# Reading a Nanobody Interface on the RelE Toxin, Step by Step

The target is RelE, a bacterial toxin from a toxin-antitoxin pair, and the binder is a nanobody, which meets its target mainly through three loops, CDR1, CDR2 and CDR3. Every structure and every outcome below is computed, not measured, so whether any of these designs really binds is unknown.

Target sequence: MWTLKLSPSAEKFYESLTGKHKNQMAHGFDRLVQNPYIGKMLKGDLRGYWSYRVGVYRIIYVIRQTEIIVEVLRIQHRKEVYEKFRR

Starting binder sequence: QVQLQESGGGLVQAGGSLRLSCAASGNISIILFMGWYRQAPGKEREFVASIGLGGDTDYADSVKGRFTISRDNAKNTVYLQMNSLKPEDTAVYYCAVRLAIRFGSDPGYLYWGQGTQVTVSS

Modelled complex:
């Protein structure tokens, strides 16, 4: 079982969710903890970053395989543009 | 640091019910999973049930259909409803939690409660 490492922005975003959206995101975290490879690896300048859709949102993360950690960088609306991320 | 406090244990006749609670307090981020384990005298600690942040559950075969785990994420509390209790369920019951890791902190921990005794008489 993987564990999650959450950026401050991702944690704050999750805490701001309510109702159905928060429940969907909680299930999304559970699925990533079970297998982070269910997402999609991004291409081009974003190579090495992963995206996993949860309802109207997506989770942007990196996989730290040797540490068995899913490092969540952002949660955002899935129609927003990708931005450059740092670790 | 995180503290876990179990409650709800006690003495009950076979066929009876108990409801255990475990509240987490302290410097808590997001609790990824909460669970119950038990240890009878002279035996190894064994898994009973677990529940994920989104509510997915898992049960040991020996309790499936009799025990129900649930959690209240707003209160950081996990519950174990134990029905149709048997003398074999007699044990100290421990709650456990695993937190999400925050950036700039140590890896996530599995934290344990101090346990609550459940005794089922025939």

Residues are numbered sequentially along each chain. The site on the toxin combines a strand edge (Thr3 to Leu6, with Glu71 and Leu73 nearby) and helical residues, including Glu11, Tyr14, Ala26 and Asp30. In the starting model, the binder's CDR3 runs along the strand edge, where the backbones of its Ile101 and Phe103 hydrogen-bond with the toxin's backbone. CDR2 sits over the helix carrying Asp30, and CDR1 lies between the two regions.

Each step tests one or more replacements on the working design, meaning the best design so far.

## 1. L53Y and G54H

Both positions are in CDR2. The binder's Leu53 rests against the toxin's Tyr14 and Ala26, and its backbone hydrogen-bonds to Asp30. The backbone of Gly54 bonds to His27 and Asp30. What does the pair L53Y and G54H do to the binding of the binder?

Result: It impairs binding, by a large margin, in the prediction. The working design stays as it is. The model finds no dependable placement for the new side chains, so there are no new contacts to read. Both are bulkier than what they replace, and crowding is a plausible cause.

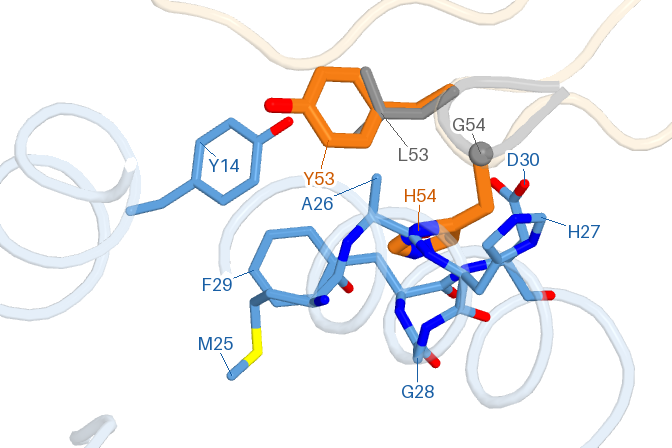
Close-up of L53Y and G54H laid onto the earlier design's pose, with the old side chains gray, the new ones orange and target residues including Tyr14, Ala26, His27 and Asp30 blue. These views use one predicted model apiece and draw its polar contacts as dashes; the text follows the consensus of the predictions, so the two can differ.

## 2. D56S

Asp56, also in CDR2, sits close to the toxin's Asp30, and both are negatively charged. What is the impact of D56S on the binding strength of this binder?

Result: Predicted binding strength increases, and D56S joins the working design. Ser56 now hydrogen-bonds to Asp30 through both its backbone and its side chain, and lies against it. The likely reason is that a repulsive pair of charges gives way to a small polar partner.

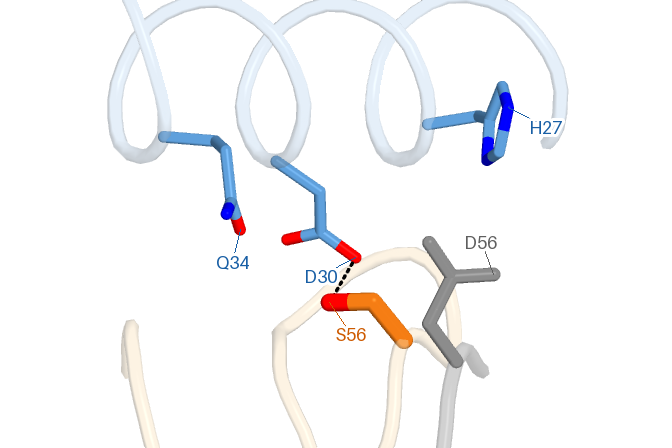
Close-up of D56S with target residues His27, Asp30 and Gln34.

## 3. G52L and L53V

Gly52 has only marginal contact with the toxin's Asp30, while Leu53 keeps the contacts described in step 1. Can the variant with G52L and L53V out-bind the working design?

Result: Yes, it is predicted to, and both replacements are carried forward. Leu52 now reaches the toxin's Met1 and Asp30, and Val53 touches Ala26 and Phe29. The added greasy surface at 52 probably helps, though the two changes are not tested apart.

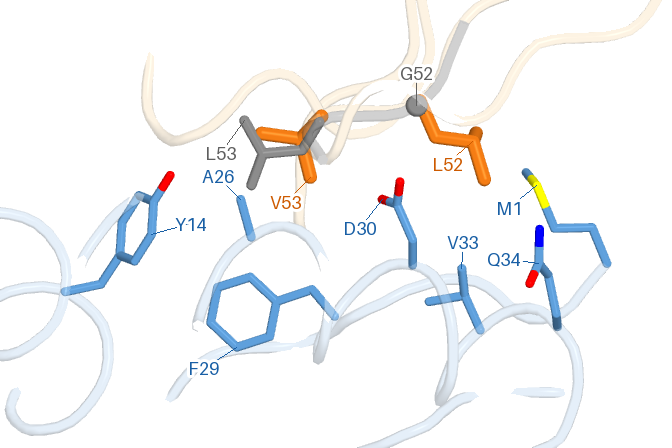
Close-up of G52L and L53V with target residues Met1, Tyr14, Ala26, Phe29, Asp30, Val33 and Gln34.

## 4. F33V, V53I, I101L and F103A

Phe33 in CDR1 lies against the toxin's Met1, and Val53 against Ala26 and Phe29. In CDR3, Ile101 covers Lys5 and pairs backbone to backbone with Leu4 and Leu6. Phe103 pairs likewise with Leu6 and touches Pro8. How do these four replacements rate together as a modification to the binder's binding?

Result: Neutral, most likely, by the prediction. The working design is unchanged. Val33 still meets Met1, Ile53 meets Tyr14, and Leu101 adds Thr3, but Ala103 loses its pairing with Leu6 and its contact with Pro8. Gains and losses may offset each other; the contacts do not settle it.

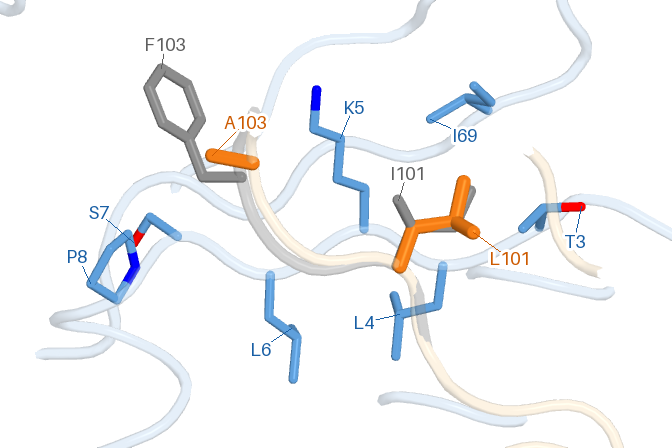
Close-up of I101L and F103A with target residues Thr3, Leu4, Lys5, Leu6, Ser7, Pro8 and Ile69.

## 5. S29F and V53I

Ser29 in CDR1 only grazes the toxin's Glu11, and Val53 rests against Ala26 and Phe29. What does the pair S29F and V53I do to binding?

Result: It enhances binding, according to the prediction, and both replacements are kept. Phe29 now lies against the toxin's Leu6 and Glu11. Ile53 covers Tyr14 and Ala26, and its backbone bonds to Asp30. Two larger greasy side chains probably bury more surface, but the credit cannot be divided between them.

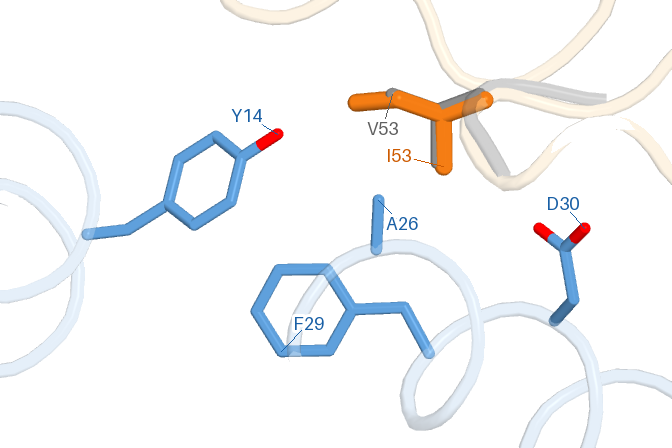
Close-up of V53I with target residues Tyr14, Ala26, Phe29 and Asp30.

## 6. I101L

Ile101 covers the toxin's Lys5 while its backbone pairs with Leu4 and Leu6. What is the impact of I101L, made alone, on binding strength?

Result: Predicted binding strength is essentially unaffected, and Ile101 stays. Leu101 keeps all of those contacts and adds Thr3, while the binder's Leu32 loses its own contact with Thr3. Leucine and isoleucine are similar in size and greasiness, which fits a tie.

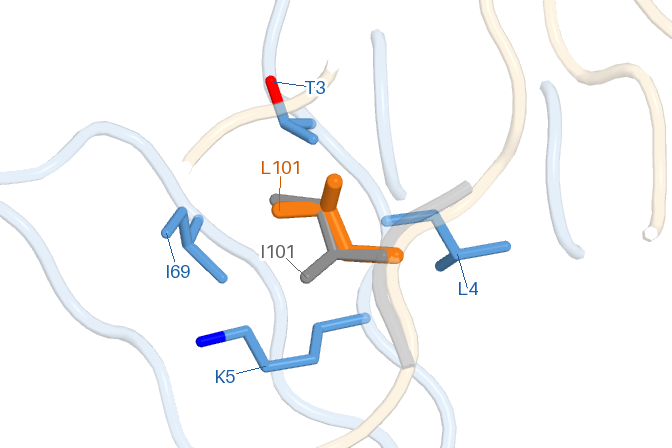
Close-up of I101L with target residues Thr3, Leu4, Lys5 and Ile69.

## 7. L52V, S56T, A100L and F103V

Leu52 touches the toxin's Met1, Asp30 and Gln34, Ser56 bonds to Asp30, and Ala100 in CDR3 meets Leu4. Phe103 spreads over Lys5, Leu6, Ser7, Pro8, Glu71 and Leu73, with its backbone paired to Leu6. Can the variant carrying all four replacements out-bind the working design?

Result: No, it falls far short in the prediction, and none is adopted. The model offers no trustworthy pose for the new residues. With four changes at once and no contacts to compare, the cause stays open.

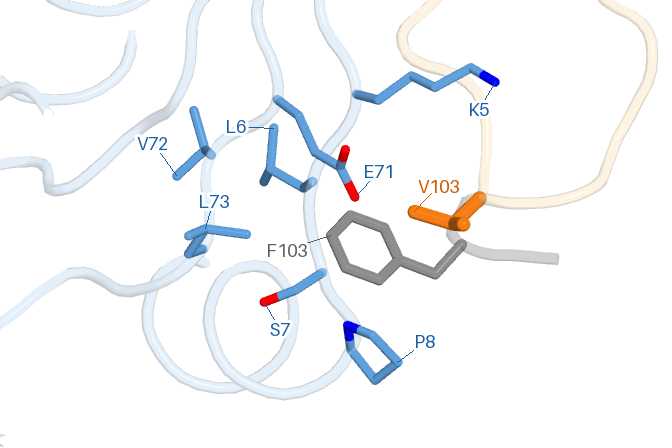
Close-up of F103V with target residues Lys5, Leu6, Ser7, Pro8, Glu71, Val72 and Leu73.

## 8. F103W

Phe103 still has the broad contacts listed in step 7. How does F103W, made alone, rate as a modification to the binder's binding?

Result: Neutral, most likely, by the prediction, so Phe103 remains. Trp103 keeps the backbone pairing with the toxin's Leu6 and most of the surface contacts, losing only Lys5. One large aromatic side chain seems able to stand in for another here.

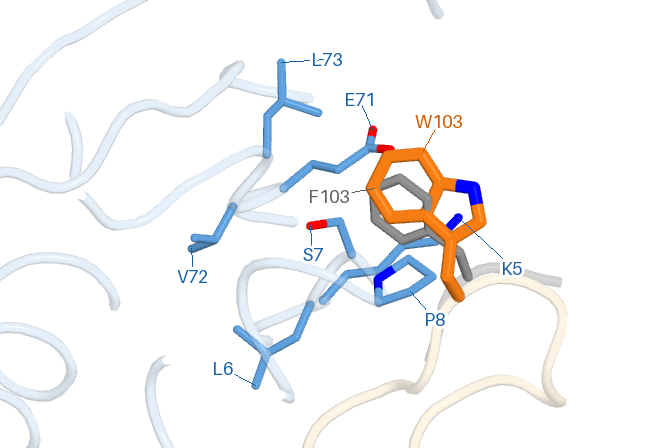
Close-up of F103W with target residues Lys5, Leu6, Ser7, Pro8, Glu71, Val72 and Leu73.

## 9. F29I and L52E

Phe29 lies against the toxin's Leu6 and Glu11, and Leu52 against Met1, Asp30 and Gln34. What do F29I and L52E together do to binding?

Result: They impair it badly, the prediction suggests, and the working design stands. No reliable pose emerges. A likely contributor is Glu52, which would bring a negative charge near the toxin's Asp30, though F29I is not ruled out.

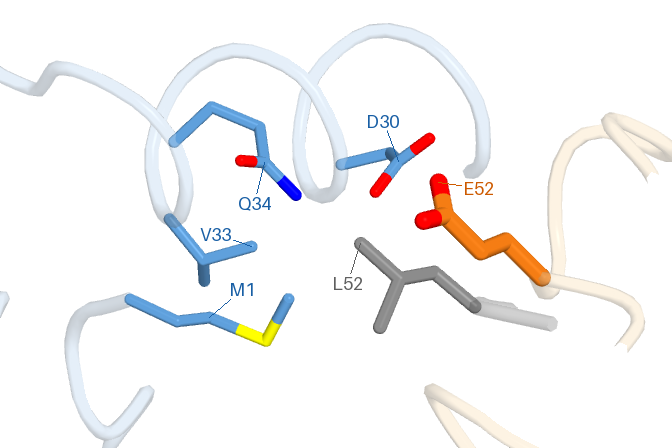
Close-up of L52E with target residues Met1, Asp30, Val33 and Gln34.

## 10. I30V and L52Y

Ile30 in CDR1 rests against the toxin's Tyr14, and Leu52 keeps its three contacts. What is the impact of I30V and L52Y on binding strength?

Result: Predicted binding strength decreases greatly, and neither replacement is kept. Val30 retains Tyr14 and adds Leu6, but Tyr52 touches only Met1. The loss of Asp30 and Gln34 at position 52 may matter, yet it hardly accounts for so large a drop.

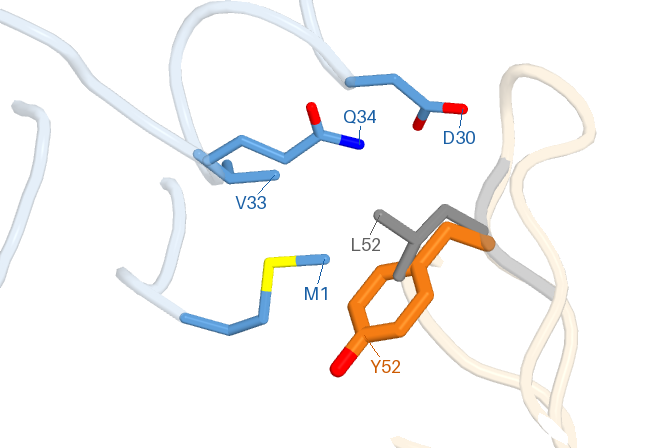
Close-up of L52Y with target residues Met1, Asp30, Val33 and Gln34.

## 11. L52I and I53V

Leu52 touches the toxin's Met1, Asp30 and Gln34. Its neighbor Ile53 covers Tyr14 and Ala26, with a backbone bond to Asp30. Can the variant with L52I and I53V out-bind the working design?

Result: No, it falls far short, as predicted, and the working design holds. The model gives no settled pose. Both replacements are greasy and modest in size, so simple chemistry does not explain the scale of the loss.

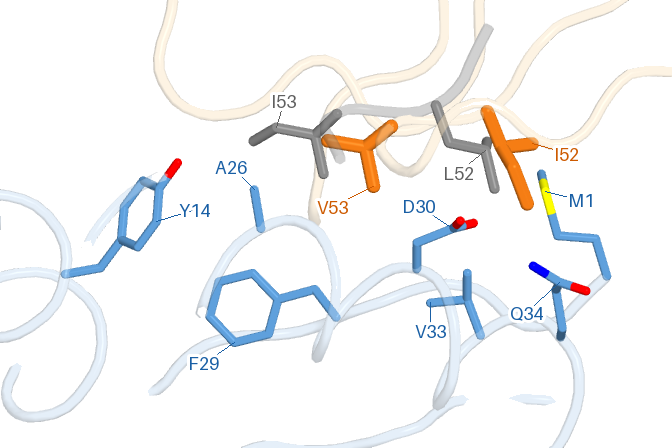
Close-up of L52I and I53V with target residues Met1, Tyr14, Ala26, Phe29, Asp30, Val33 and Gln34.

## 12. L52G and I53L

The same two CDR2 residues, with the same contacts, change again. How do L52G and I53L rate as a modification to the binder's binding?

Result: Harmful, most likely, by the prediction, and the working design is retained. Gly52 has only a faint contact with the toxin's Asp30. Leu53 keeps Ala26 and the backbone bond to Asp30 but loses Tyr14. Lost greasy surface is the probable reason, with the shares of the two changes unknown.

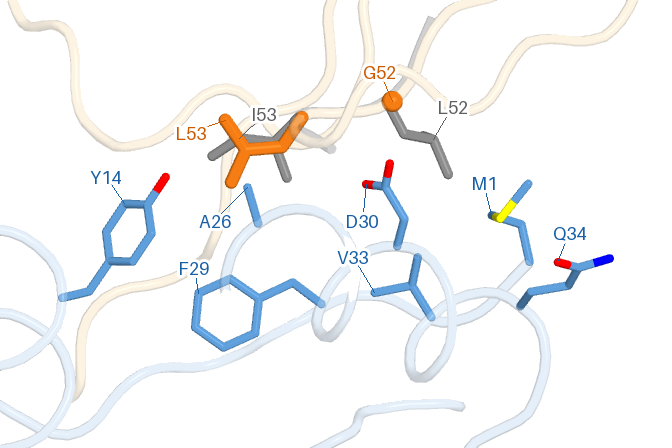
Close-up of L52G and I53L with target residues Met1, Tyr14, Ala26, Phe29, Asp30, Val33 and Gln34.

## 13. F33V, L99Q, G108V and L110D

Phe33 lies against the toxin's Met1. In CDR3, Leu99 only skims Thr3, while Gly108 and Leu110 have no steady contact with the toxin. What do these four replacements do to binding?

Result: They enhance it, in the prediction, and all four enter the working design. Val33 still meets Met1, Val108 gains contact with Thr3, and Gln99 and Asp110 change little at the interface. Ile53 loses Tyr14. The new contact at 108 may help, but nothing isolates it.

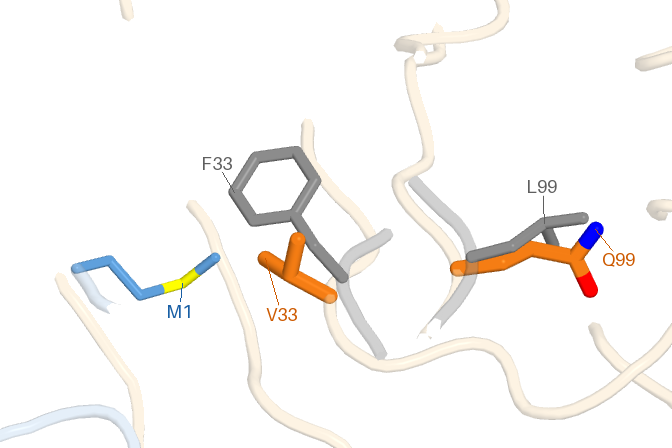
Close-up of F33V and L99Q with target residue Met1.

## 14. F29S and L32R

Phe29 now lies against the toxin's Glu11 alone, and Leu32, also in CDR1, against Thr3 and Leu4. What is the impact of F29S and L32R on binding strength?

Result: Predicted binding strength decreases sharply, and the working design is untouched. No dependable pose is found. Arg32 would put a charge where a greasy side chain meets the toxin's Leu4, a plausible part of the problem.

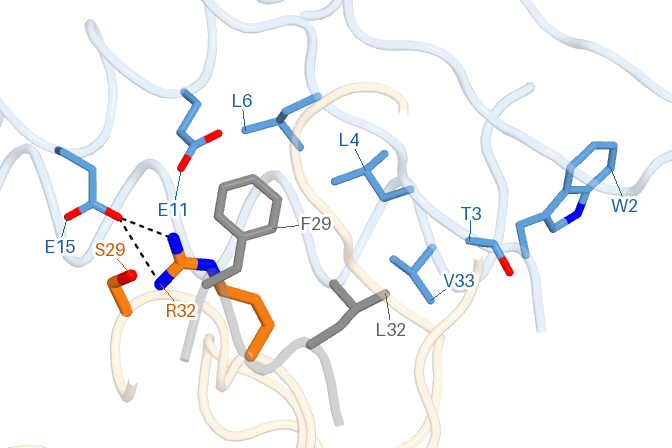
Close-up of F29S and L32R with target residues Trp2, Thr3, Leu4, Leu6, Glu11, Glu15 and Val33.

## 15. I101D and F103E

Ile101 covers the toxin's Lys5, Phe103 spreads from Lys5 to Leu73, and both pair with the strand through their backbones. Can the variant with I101D and F103E out-bind the working design?

Result: No, the prediction puts it far behind, and both originals stay. The backbone pairing survives, and Asp101 still touches Lys5. Glu103, however, keeps only Lys5 and Pro8 and sits near the toxin's Glu71, so repulsion between like charges is a likely reason.

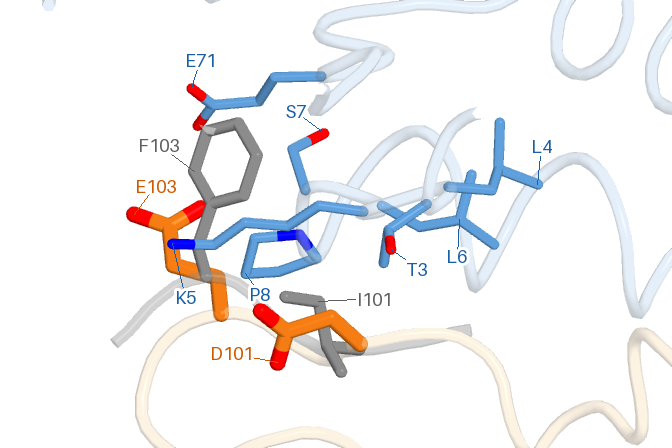
Close-up of I101D and F103E with target residues Thr3, Leu4, Lys5, Leu6, Ser7, Pro8 and Glu71.

## 16. R98Q and F103H

Arg98 in CDR3 hydrogen-bonds to the toxin's Thr3, and Phe103 has its usual broad footprint. How do R98Q and F103H rate as a modification to the binder's binding?

Result: Harmful, most likely, by the prediction, and neither is adopted. Gln98 loses the bond to Thr3. His103 keeps its backbone pairing but touches only Ser7 and Pro8. A smaller, more polar ring probably covers this surface less well, though the lost bond may count too.

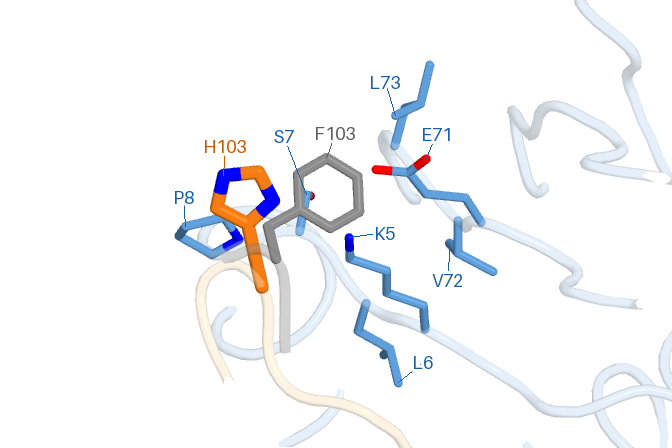
Close-up of F103H with target residues Lys5, Leu6, Ser7, Pro8, Glu71, Val72 and Leu73.

## 17. L32Y and L52I

Leu32 lies against the toxin's Thr3 and Leu4, and Leu52 against Asp30 and Gln34. What does the pair L32Y and L52I do to binding?

Result: It impairs binding severely, according to the prediction, so the working design remains. Yet Tyr32 adds Val33 and a side-chain bond to the backbone of Leu4, and Ile52 adds Met1. Ile53 loses its backbone bond to Asp30, but overall the contacts do not explain the result.

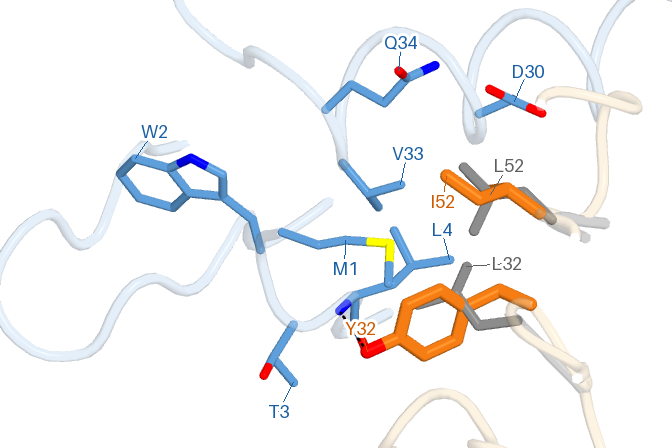
Close-up of L32Y and L52I with target residues Met1, Trp2, Thr3, Leu4, Asp30, Val33 and Gln34.

## 18. F29Y, L32I, L52Y and G54D

Phe29 meets the toxin's Glu11, Leu32 meets Thr3 and Leu4, and Leu52 meets Asp30 and Gln34. The backbone of Gly54 bonds to Asp30. What is the impact of all four replacements on binding strength?

Result: Predicted binding strength drops steeply, and none is kept. The model reaches no credible pose. Asp54 would place a negative charge near the toxin's Asp30, a plausible contributor among four.

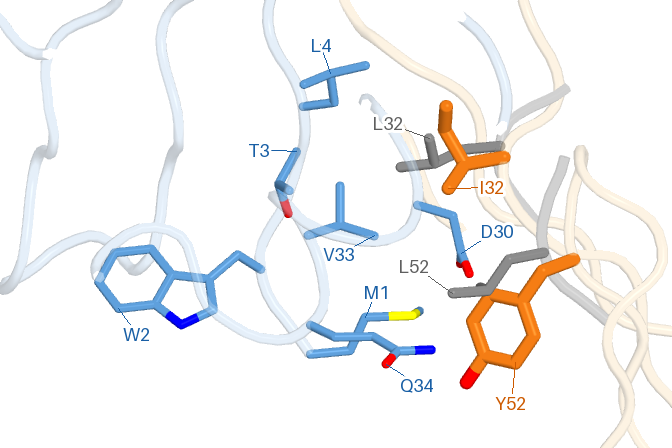
Close-up of L32I and L52Y with target residues Met1, Trp2, Thr3, Leu4, Asp30, Val33 and Gln34.

## 19. I30A and F103S

Ile30 rests against the toxin's Tyr14, and Phe103 keeps its broad footprint and backbone pairing. Can the variant with I30A and F103S out-bind the working design?

Result: No, it is predicted to fall short, and the working design stands. Ala30 has no steady contact with the toxin, and Ser103 keeps only Pro8 and the backbone pairing with Leu6. Both side chains shrink, so lost greasy contact is the likely reason.

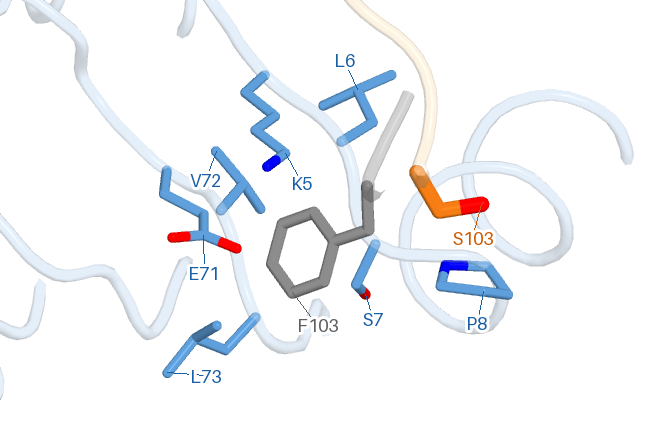
Close-up of F103S with target residues Lys5, Leu6, Ser7, Pro8, Glu71, Val72 and Leu73.

## The final design

The best design overall is the one formed at step 13. It carries S29F, F33V, G52L, L53I, D56S, L99Q, G108V and L110D, and is predicted to bind far better than the start.

Final binder sequence: QVQLQESGGGLVQAGGSLRLSCAASGNIFIILVMGWYRQAPGKEREFVASILIGGSTDYADSVKGRFTISRDNAKNTVYLQMNSLKPEDTAVYYCAVRQAIRFGSDPVYDYWGQGTQVTVSS

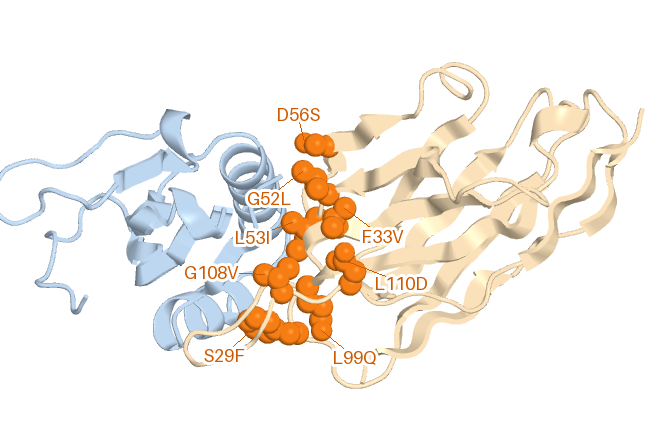
The whole final complex, with the target pale blue, the binder pale orange and the side chains that differ from the start shown as orange spheres.

## What this target wants from a binder

Around the toxin's Asp30, the predictions favor a small polar residue at 56, the clearest lesson because D56S is tested alone. Negative charge nearby looks unwise: the variants with Glu52 and Asp54 both do poorly, though each carries other changes.

At 52, they favor leucine. Every variant that replaces it with Gly, Val, Ile, Tyr or Glu does worse, always alongside another change, and contacts alone do not say why. At 53, isoleucine is in the final design. Valine and leucine also appear in weaker variants, but never alone, so the preference is tentative. Gly54 is best left alone, since both variants that alter it fail badly.

Along the strand edge, the predictions favor a large aromatic side chain at 103. Phe and Trp tie, while Glu, His, Ser and Val appear only in weaker variants. Ala103 ties within a group of four, so the ring may not be essential. At 101, Ile and Leu serve equally well, and the one variant with Asp there fares far worse. Arg98, with its modelled bond to Thr3, seems worth keeping.

In CDR1, greasy residues at 29, 30 and 32 accompany the best predictions, and valine suffices at 33 to meet Met1. Val108 is a promising addition against Thr3, its own share still untested.